The target is a Tetracyclin repressor-like C-terminal domain-containing protein from Micromonosporaceae.

Target sequence: MSYYFTVSGDDVWDPALRIGHLFVSLADGAAVVLGIPSGLAPSDDDTCEVDPQVFPRFVGALFECYSESRHPVRRDLIRGILLTSLVLLDRGGLEVPPGFRGERELVEAVRLLAKAM

Starting antibody Fv, with each chain numbered sequentially: VH: DVQLQESGPSLVKPSQTLSLTCSVTGDSVSNKVWSWIRKFPGNRLEYMGYVAVLGSTYYNPSLKSRISITRDTSKNQYYLDLNSVTTEDTATYYCANTGNGYWGQGTLVTVSA VL: DIVLTQSPATLSVTPGNSVSLSCRASQSVRNNLHWYQQKSHESPRLLIKYASTLQSGIPSRFRGRGRGTRFRLSINSVETEDFGMYFCQQDRRKPYTFGGGTKLEIK

This is the structural model for those sequences.
Amino acid sequence: MSYYFTVSGDDVWDPALRIGHLFVSLADGAAVVLGIPSGLAPSDDDTCEVDPQVFPRFVGALFECYSESRHPVRRDLIRGILLTSLVLLDRGGLEVPPGFRGERELVEAVRLLAKAM
Amino acid sequence: DVQLQESGPSLVKPSQTLSLTCSVTGDSVSNKVWSWIRKFPGNRLEYMGYVAVLGSTYYNPSLKSRISITRDTSKNQYYLDLNSVTTEDTATYYCANTGNGYWGQGTLVTVSA
Amino acid sequence: DIVLTQSPATLSVTPGNSVSLSCRASQSVRNNLHWYQQKSHESPRLLIKYASTLQSGIPSRFRGRGRGTRFRLSINSVETEDFGMYFCQQDRRKPYTFGGGTKLEIK
């Protein structure tokens, strides 16, 4: 069965339950480390509401952390969360972080990931 | 300074496709979420849809399969296509980035035989 | 769809007096309620985002309040350039919707 991510009442991603739960857990873990809320609000009905004000700020912080880090392990741990989050932002019609479009490799990676989502 | 300008026909016949262009200056069309919004006679506004940074689109269900929003990065433009128009589609059409409050001047499109 | 009901439909005021415009949502939009001004033959102008955040270049006589289903736009000491249409808009739930507008006119 599917887990549903919604932005402003619109379903933007419906992965398998375990994949959806995994993403929420990873994003919330990153949010704790970054000291900010993720903007993900799970419900009992296998849905997660994406806050259109908080989530873009969280993704901005992820992008900044990724872009400024020279540590390969930190970049790798952040990257998966960041790529998935950028797909959700775009499908939801939410603004992506400033400067994201200048990161050619990241843009191509997000586009490739979106095809599998 | 970001500026938007709508262009296209002011008169379209029923059953035809209404096609409009928004020319963007001051930013790349691929850097922001761009919307089409229309204002009917009598001051009713309708949010029609958007095209987002990575190319995702959203269309108001009231317009369903009639609407298409696309963009051309090389021309720095994005487009509205509205199929099978009727006189009820007569409105002033705006291109916009609502998140930052950027709006074009609007263009009146009349649908009439 | 979330219906936004604006009242009054028309508000007549003498310059220098203060006014308050109402926007009521058919269900909670939290703070995802924005205010626009539109004068004759102009495009909409964003005044207030997220119920209360005054936008750059907008005079401080404009103030937004509210959360949930009830919102107000206040204009302290109305000036002649303030006459025109005012719309509220929500983006809490798709489809995004606008109110029917309030016309602010000279008394």
């Amino acid at each position: 069965m599917s887990y549903y991510f919604t932005v402003s009442g619109d379903d933007v991603w419906d992965p398998a339950l375990r994949i959806g739960h995994l993403f929420v857990s990873l994003a919330d873990g990153a949010a704790v480390v970054l000291g900010i809320p993720s903007g993900l609000a799970p419900s009992d009905d296998d849905t997660c509401e994406v806050d259109p004000q908080v989530f873009p700020r969280f993704v901005g912080a992820l992008f900044e952390c990724y872009s400024e880090s020279r540590h390969p392990v930190r970049r790798d741990l952040i990257r998966g969360i960041l790529l998935t989050s950028l797909v959700l932002l775009d499908r939801g019609g939410l603004e992506v972080p400033p400067g994201f479009r200048g990161e050619r490799e990241l843009v191509e990676a997000v586009r490739l990931l979106a095809k599998a989502m | 300074d970001v500026q938007l300008q709508e262009s296209g026909p002011s008169l379209v016949k029923p059953s035809q496709t209404l096609s409009l262009t928004c020319s963007v200056t001051g930013d790349s069309v691929s850097n922001k979420v761009w919307s089409w919004i229309r204002k009917f006679p009598g001051n009713r506004l309708e949010y029609m849809g958007y095209v987002a940074v990575l190319g995702s689109t959203y269309y108001n269900p009231s317009l369903k399969s009639r609407i298409s929003i696309t963009r051309d990065t090389s021309k720095n433009q994005y487009y509205l296509d509205l199929n099978s128009v009727t006189t009820e589609d007569t409105a002033t059409y705006y291109c916009a980035n609502t998140g930052n409050g950027y709006w074009g001047q609007g263009t009146l499109v009349t649908v009439s035989a | 769809d979330i219906v936004l009901t604006q009242s009054p439909a028309t508000l007549s005021v003498t310059p220098g007096n203060s006014v308050s415009l109402s926007c009521r949502a058919s269900q909670s939009v939290r703070n995802n309620l924005h205010w626009y001004q539109q004068k004759s033959h102009e495009s909409p102008r964003l005044l207030i985002k997220y119920a209360s955040t005054l936008q750059s270049g907008i005079p401080s006589r404009f103030r937004g309040r509210g959360r949930g289903t009830r919102f107000r736009l206040s204009i302290n000491s109305v000036e002649t350039e303030d006459f025109g249409m005012y719309f509220c808009q929500q983006d809490r739930r798709k489809p995004y919707t606008f109110g029917g507008g309030t016309k602010l006119e000279i008394k």

All structures and binding outcomes here are computed predictions, and none comes from an assay.

The first mutant changed heavy Leu54 to Ser. This CDR-H2 leucine had packed against the target's Asp90, Phe100 and Val110, with a backbone hydrogen bond to Asp90. Introducing serine brought a steep decline in predicted binding, and the starting design remained the incumbent. The mutant could not be placed reliably on the target, probably because a small polar side chain left that hydrophobic patch uncovered.

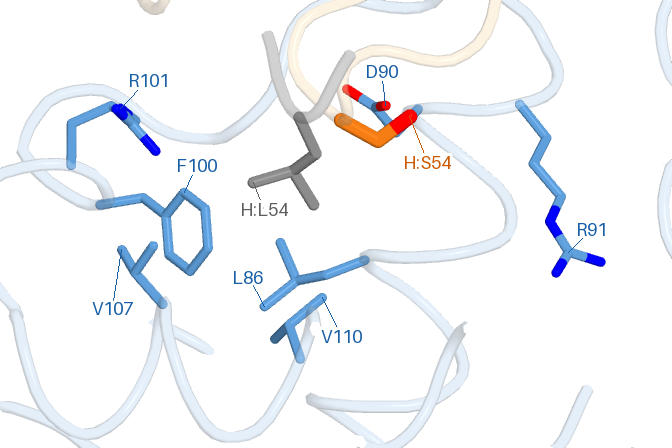
Heavy Leu54 to Ser, overlaid on the incumbent's pose near target Asp90, Phe100 and Val110, with the old side chain gray, the new one orange and target residues blue. Here and below, any dashes link polar atoms that lie close in one sampled model; some don't hold up in repeat predictions, and the text doesn't count them.

Next, heavy Ala52 to Lys was paired with heavy Tyr58 to Arg. The alanine had rested against target Asp90, while the tyrosine grazed target Asp10. The binder bearing both mutations was predicted to stick far worse than the incumbent. No convincing binding mode emerged, despite the acidic neighbors. Lysine may have been too long for the alanine's space, though either mutation could have been responsible.

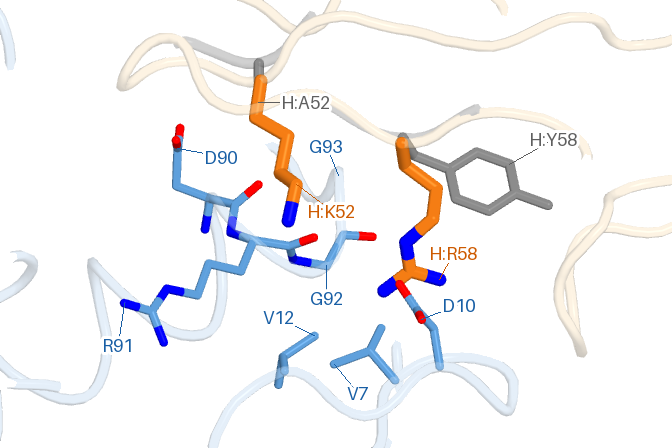
Heavy Ala52 to Lys and Tyr58 to Arg, overlaid on the incumbent's pose near target Asp90 and Asp10.

Another CDR-H2 mutant combined heavy Tyr50 to Phe with heavy Val53 to Pro. The tyrosine had hydrogen-bonded to the backbone of target Arg91, Gly92 and Gly93 and packed on Gly93. The valine had touched target Val96 and Arg101 and made a backbone hydrogen bond to Asp90. The modelled interface was plausibly more stable afterward, and this mutant became the incumbent. Heavy Phe50 lay across both glycines, Pro53 kept only the Val96 contact, and Tyr58 settled against target Asp10. Closer packing or a stiffer loop may have outweighed the lost hydrogen bonds, but this mutant alone could not apportion the credit.

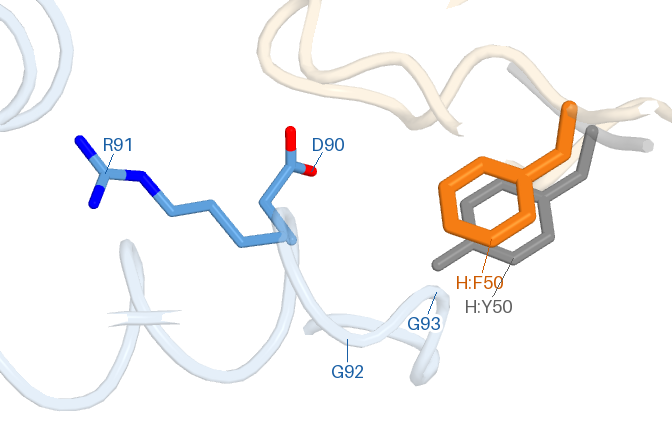
Heavy Tyr50 to Phe beside target Arg91, Gly92 and Gly93.

In CDR-H3, heavy Asn97 to Arg replaced a hydrogen-bond partner of target Glu95. Next to the incumbent, this variant was predicted to bind worse. The arginine found no lasting contact, and light Lys94 lost its salt bridge to target Asp10. Opposite charge was apparently not enough, perhaps because the shorter amide had suited the distance to Glu95.

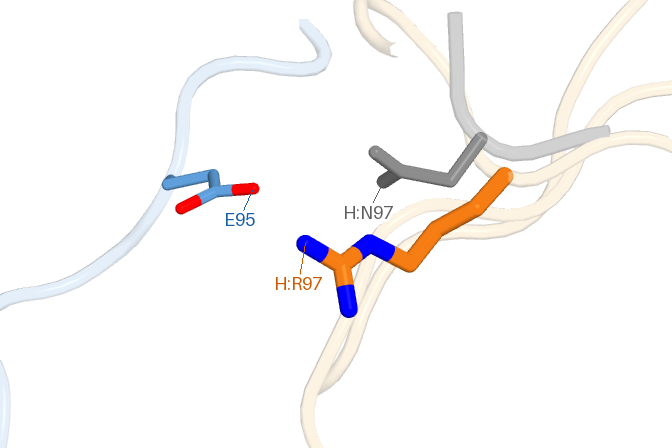
Heavy Asn97 to Arg near target Glu95.

Heavy Phe50 to Val exchanged the ring lying on target Gly92 and Gly93 for a branched aliphatic group. The result was a large drop in predicted binding, with no dependable pose. Glycines expose their backbone to a flat ring, and valine presumably had neither the reach nor the area to cover it.

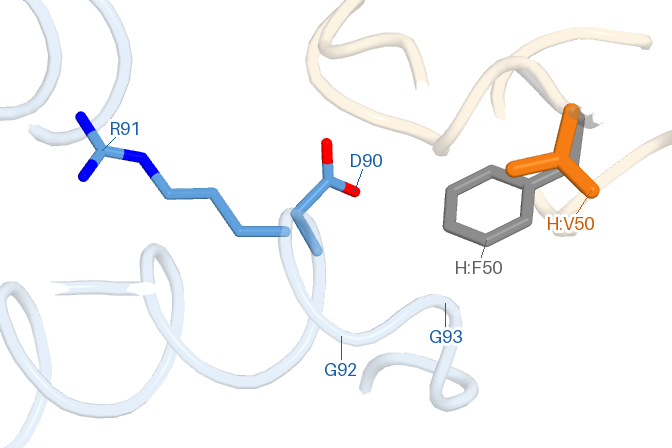
Heavy Phe50 to Val, overlaid on the incumbent's pose beside target Gly92 and Gly93.

In CDR-L3, light Arg93 to Gly removed a side chain from a residue that only brushed target Ser8 and Gly9. This binder was expected to stick about as well as the incumbent, which was retained. The glycine still grazed Ser8. Elsewhere, heavy Val33 packed on target Glu95, and heavy Arg71 came near the like-charged target Arg101. The arginine at light 93 seemed to have contributed little.

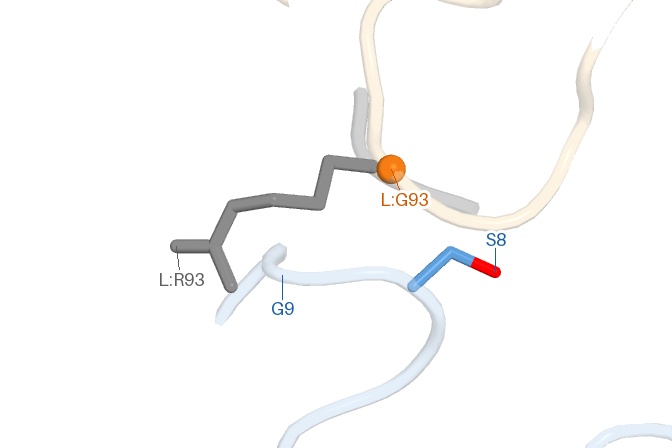
Light Arg93 to Gly beside target Ser8 and Gly9.

Heavy Phe50 to Asn came together with heavy Tyr58 to Pro, replacing the rings on the target's glycine pair and on its Asp10. The predicted interface was much less stable, and no trustworthy pose was found. Losing the ring at heavy 50 could have sufficed, as the valine mutant suggested, but proline might also have distorted the backbone at 58.

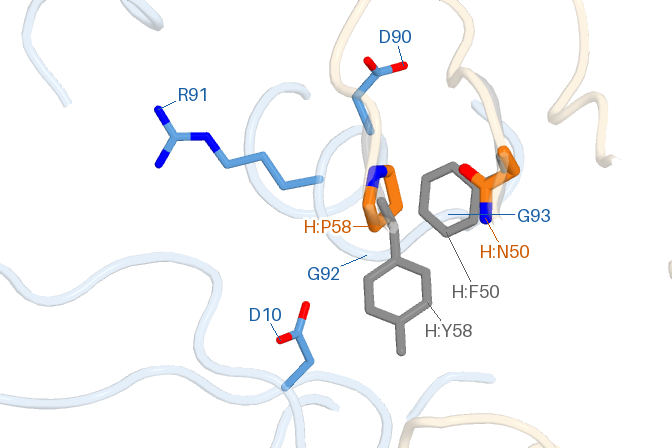
Heavy Phe50 to Asn and Tyr58 to Pro, overlaid on the incumbent's pose near target Gly92, Gly93 and Asp10.

Heavy Pro53 to Val restored the original residue where proline had packed on target Val96, leaving heavy Phe50 in place. Compared with the incumbent, the variant bound worse in the prediction. Valine regained both the backbone hydrogen bond to target Asp90 and the contact with Arg101, so contacts did not explain the decline. This reversion showed that proline itself was favored, possibly because it held CDR-H2 in a suitable shape.

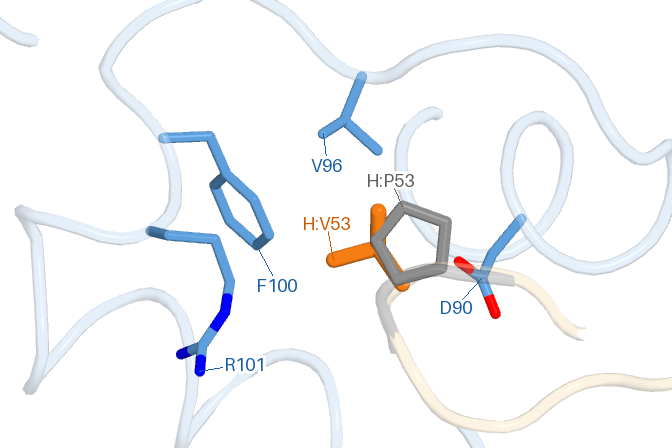
Heavy Pro53 to Val among target Asp90, Val96 and Arg101.

Light Arg93 to Leu revisited the residue skimming target Ser8 and Gly9. With leucine came an improvement in predicted binding, and the mutation was carried forward. Leucine touched those two residues just as lightly. Heavy Val33 gained packing on target Glu95, but it had also done so in the glycine mutant without benefit. The contacts therefore left the gain unexplained, and merely removing the charge could not account for it.

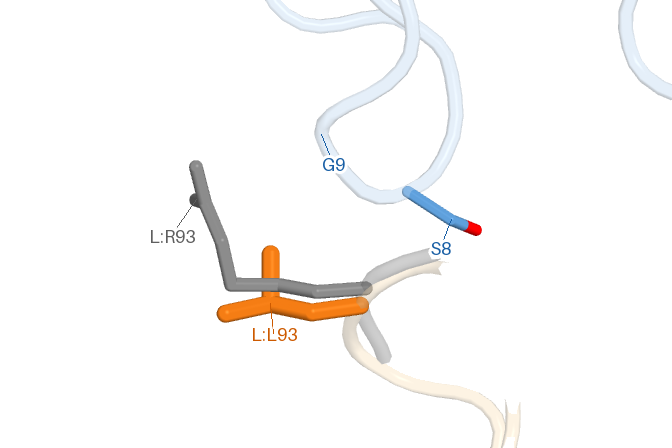
Light Arg93 to Leu beside target Ser8 and Gly9.

Nearby, light Tyr96 to Phe took the hydroxyl from a ring in marginal contact with target Ser8 and Gly92. The mutant was predicted to hold the target about as well as the incumbent and was not kept. Light Phe96 and Lys94 both packed on Ser8, while heavy Val33 lost its packing and backbone hydrogen bond to target Glu95. These changes may have cancelled out.

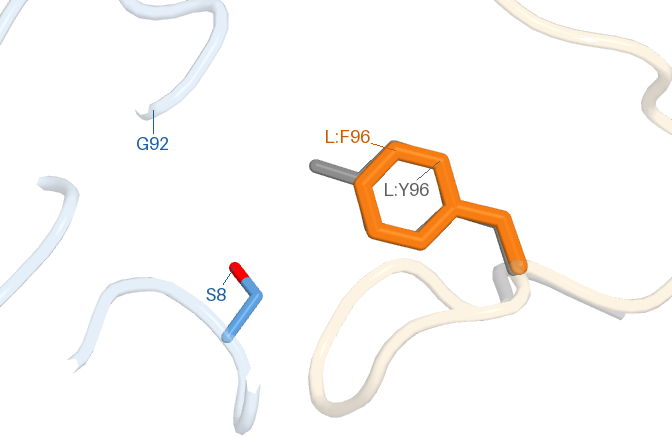
Light Tyr96 to Phe near target Ser8 and Gly92.

Heavy Leu54 to Val was then combined with light Leu93 to Arg. The heavy-chain leucine had covered target Asp90, Phe100 and Val110, and the light-chain one had brushed Ser8 and Gly9. The computed interface was far less stable, with no credible pose. Since earlier designs had docked with light Arg93, valine was the likelier main cause. Taken with the serine mutant, this suggested that heavy 54 needed leucine's reach as well as its hydrophobicity.

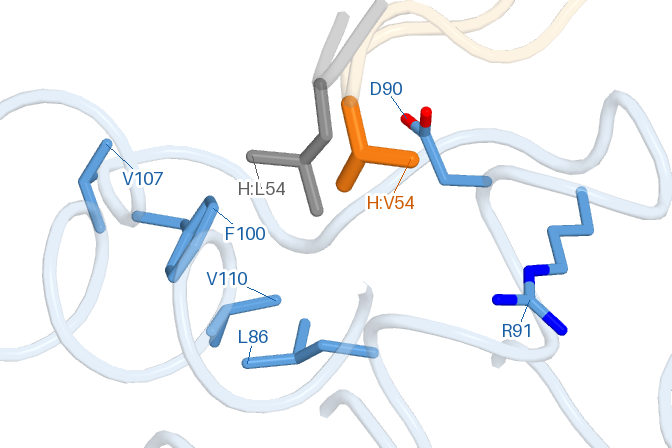
Heavy Leu54 to Val, overlaid on the incumbent's pose near target Asp90, Phe100 and Val110.

In CDR-L1, light Arg30 to Asp reversed the charge of a residue salt-bridged to target Glu49. Next to the incumbent, this variant was predicted to bind about equally well, so arginine stayed. The aspartate made no persistent contact, but light Asn31 and Asn32 gained hydrogen bonds to target Gln53. Either these compensated or the salt bridge had been worth little.

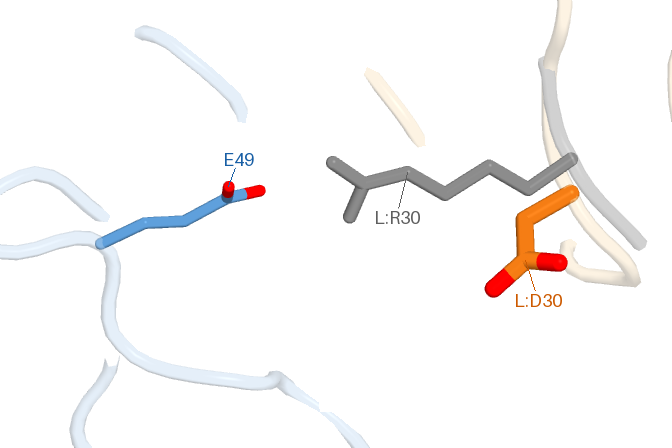
Light Arg30 to Asp near target Glu49.

Light Tyr50 to Lys altered the CDR-L2 residue that packed against target Gln53. Introducing lysine produced a sharp fall in predicted binding, and the complex could no longer be modelled with confidence. A flexible, charged chain was probably a poor substitute for the broad face that the ring had offered the glutamine.

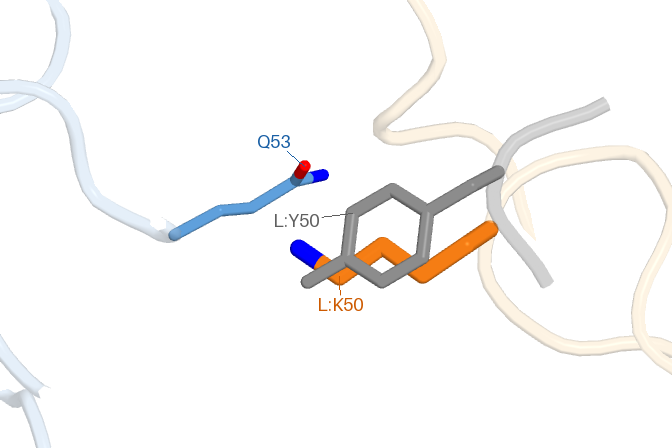
Light Tyr50 to Lys, overlaid on the incumbent's pose beside target Gln53.

Light Asn32 to Leu changed a CDR-L1 residue in only faint contact with target Pro52 and Gln53. The binder bearing it was predicted to stick better and became the incumbent. Leucine packed on Gln53, although heavy Tyr58 lost its packing on target Asp10 and light Arg92 lost its salt bridge to target Glu49. Added nonpolar contact with the helix carrying Gln53 seemed to outweigh both losses.

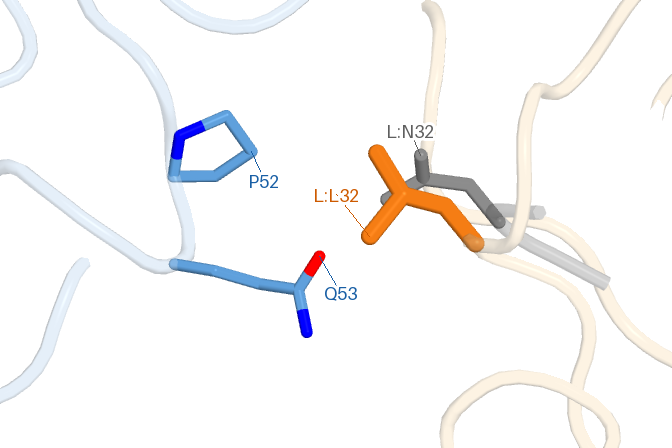
Light Asn32 to Leu beside target Pro52 and Gln53.

In CDR-H1, heavy Ser30 to Thr added a methyl group to a residue whose backbone hydrogen-bonded to target Arg101. The modelled interface was plausibly as stable as before, and serine was retained. Threonine made the same bond, as might be expected of a main-chain contact.

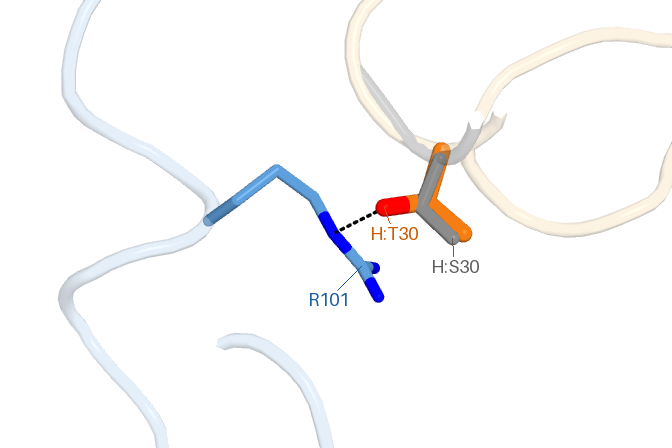
Heavy Ser30 to Thr beside target Arg101.

The best design overall thus carried heavy Tyr50 to Phe, heavy Val53 to Pro, light Asn32 to Leu and light Arg93 to Leu. It had a confidently modelled interface and was predicted to bind far better than the starting design.

Final sequence: VH: DVQLQESGPSLVKPSQTLSLTCSVTGDSVSNKVWSWIRKFPGNRLEYMGFVAPLGSTYYNPSLKSRISITRDTSKNQYYLDLNSVTTEDTATYYCANTGNGYWGQGTLVTVSA VL: DIVLTQSPATLSVTPGNSVSLSCRASQSVRNLLHWYQQKSHESPRLLIKYASTLQSGIPSRFRGRGRGTRFRLSINSVETEDFGMYFCQQDRLKPYTFGGGTKLEIK

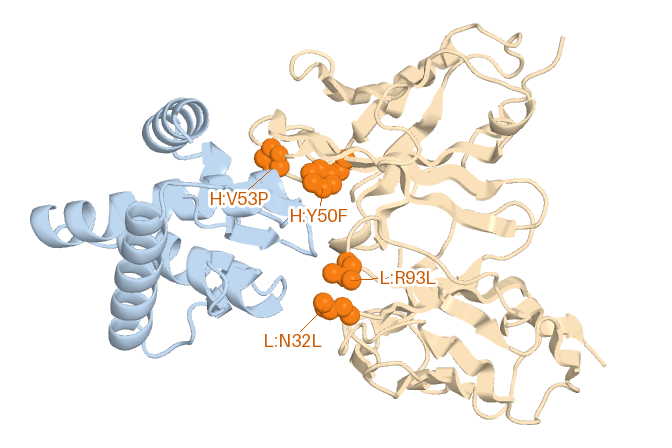
The final complex, with the target pale blue, the binder pale orange and side chains that differ from the start as orange spheres.

Taken together, the predictions favored a closely fitted CDR-H2. That meant an aromatic ring at heavy 50 over target Gly92 and Gly93, proline at heavy 53 against Val96, and leucine at heavy 54 reaching Phe100 and Val110. Target Asp90 was held by the backbone of heavy 54 to 56 and the Ser56 side chain, while target Glu95 paired with the heavy Val33 backbone and the short amide of heavy Asn97. On the light chain, the models favored Tyr50 and Leu32 packed on target Gln53 and, for unclear reasons, leucine at 93. Light Asp91 and Lys94 kept backbone bonds to target Ser8, whereas the salt bridges to target Glu49 appeared individually dispensable.

The predictions argued against smaller side chains at heavy 50 or 54, against lysine at light 50, and against adding long basic residues simply because a target carboxylate lay nearby.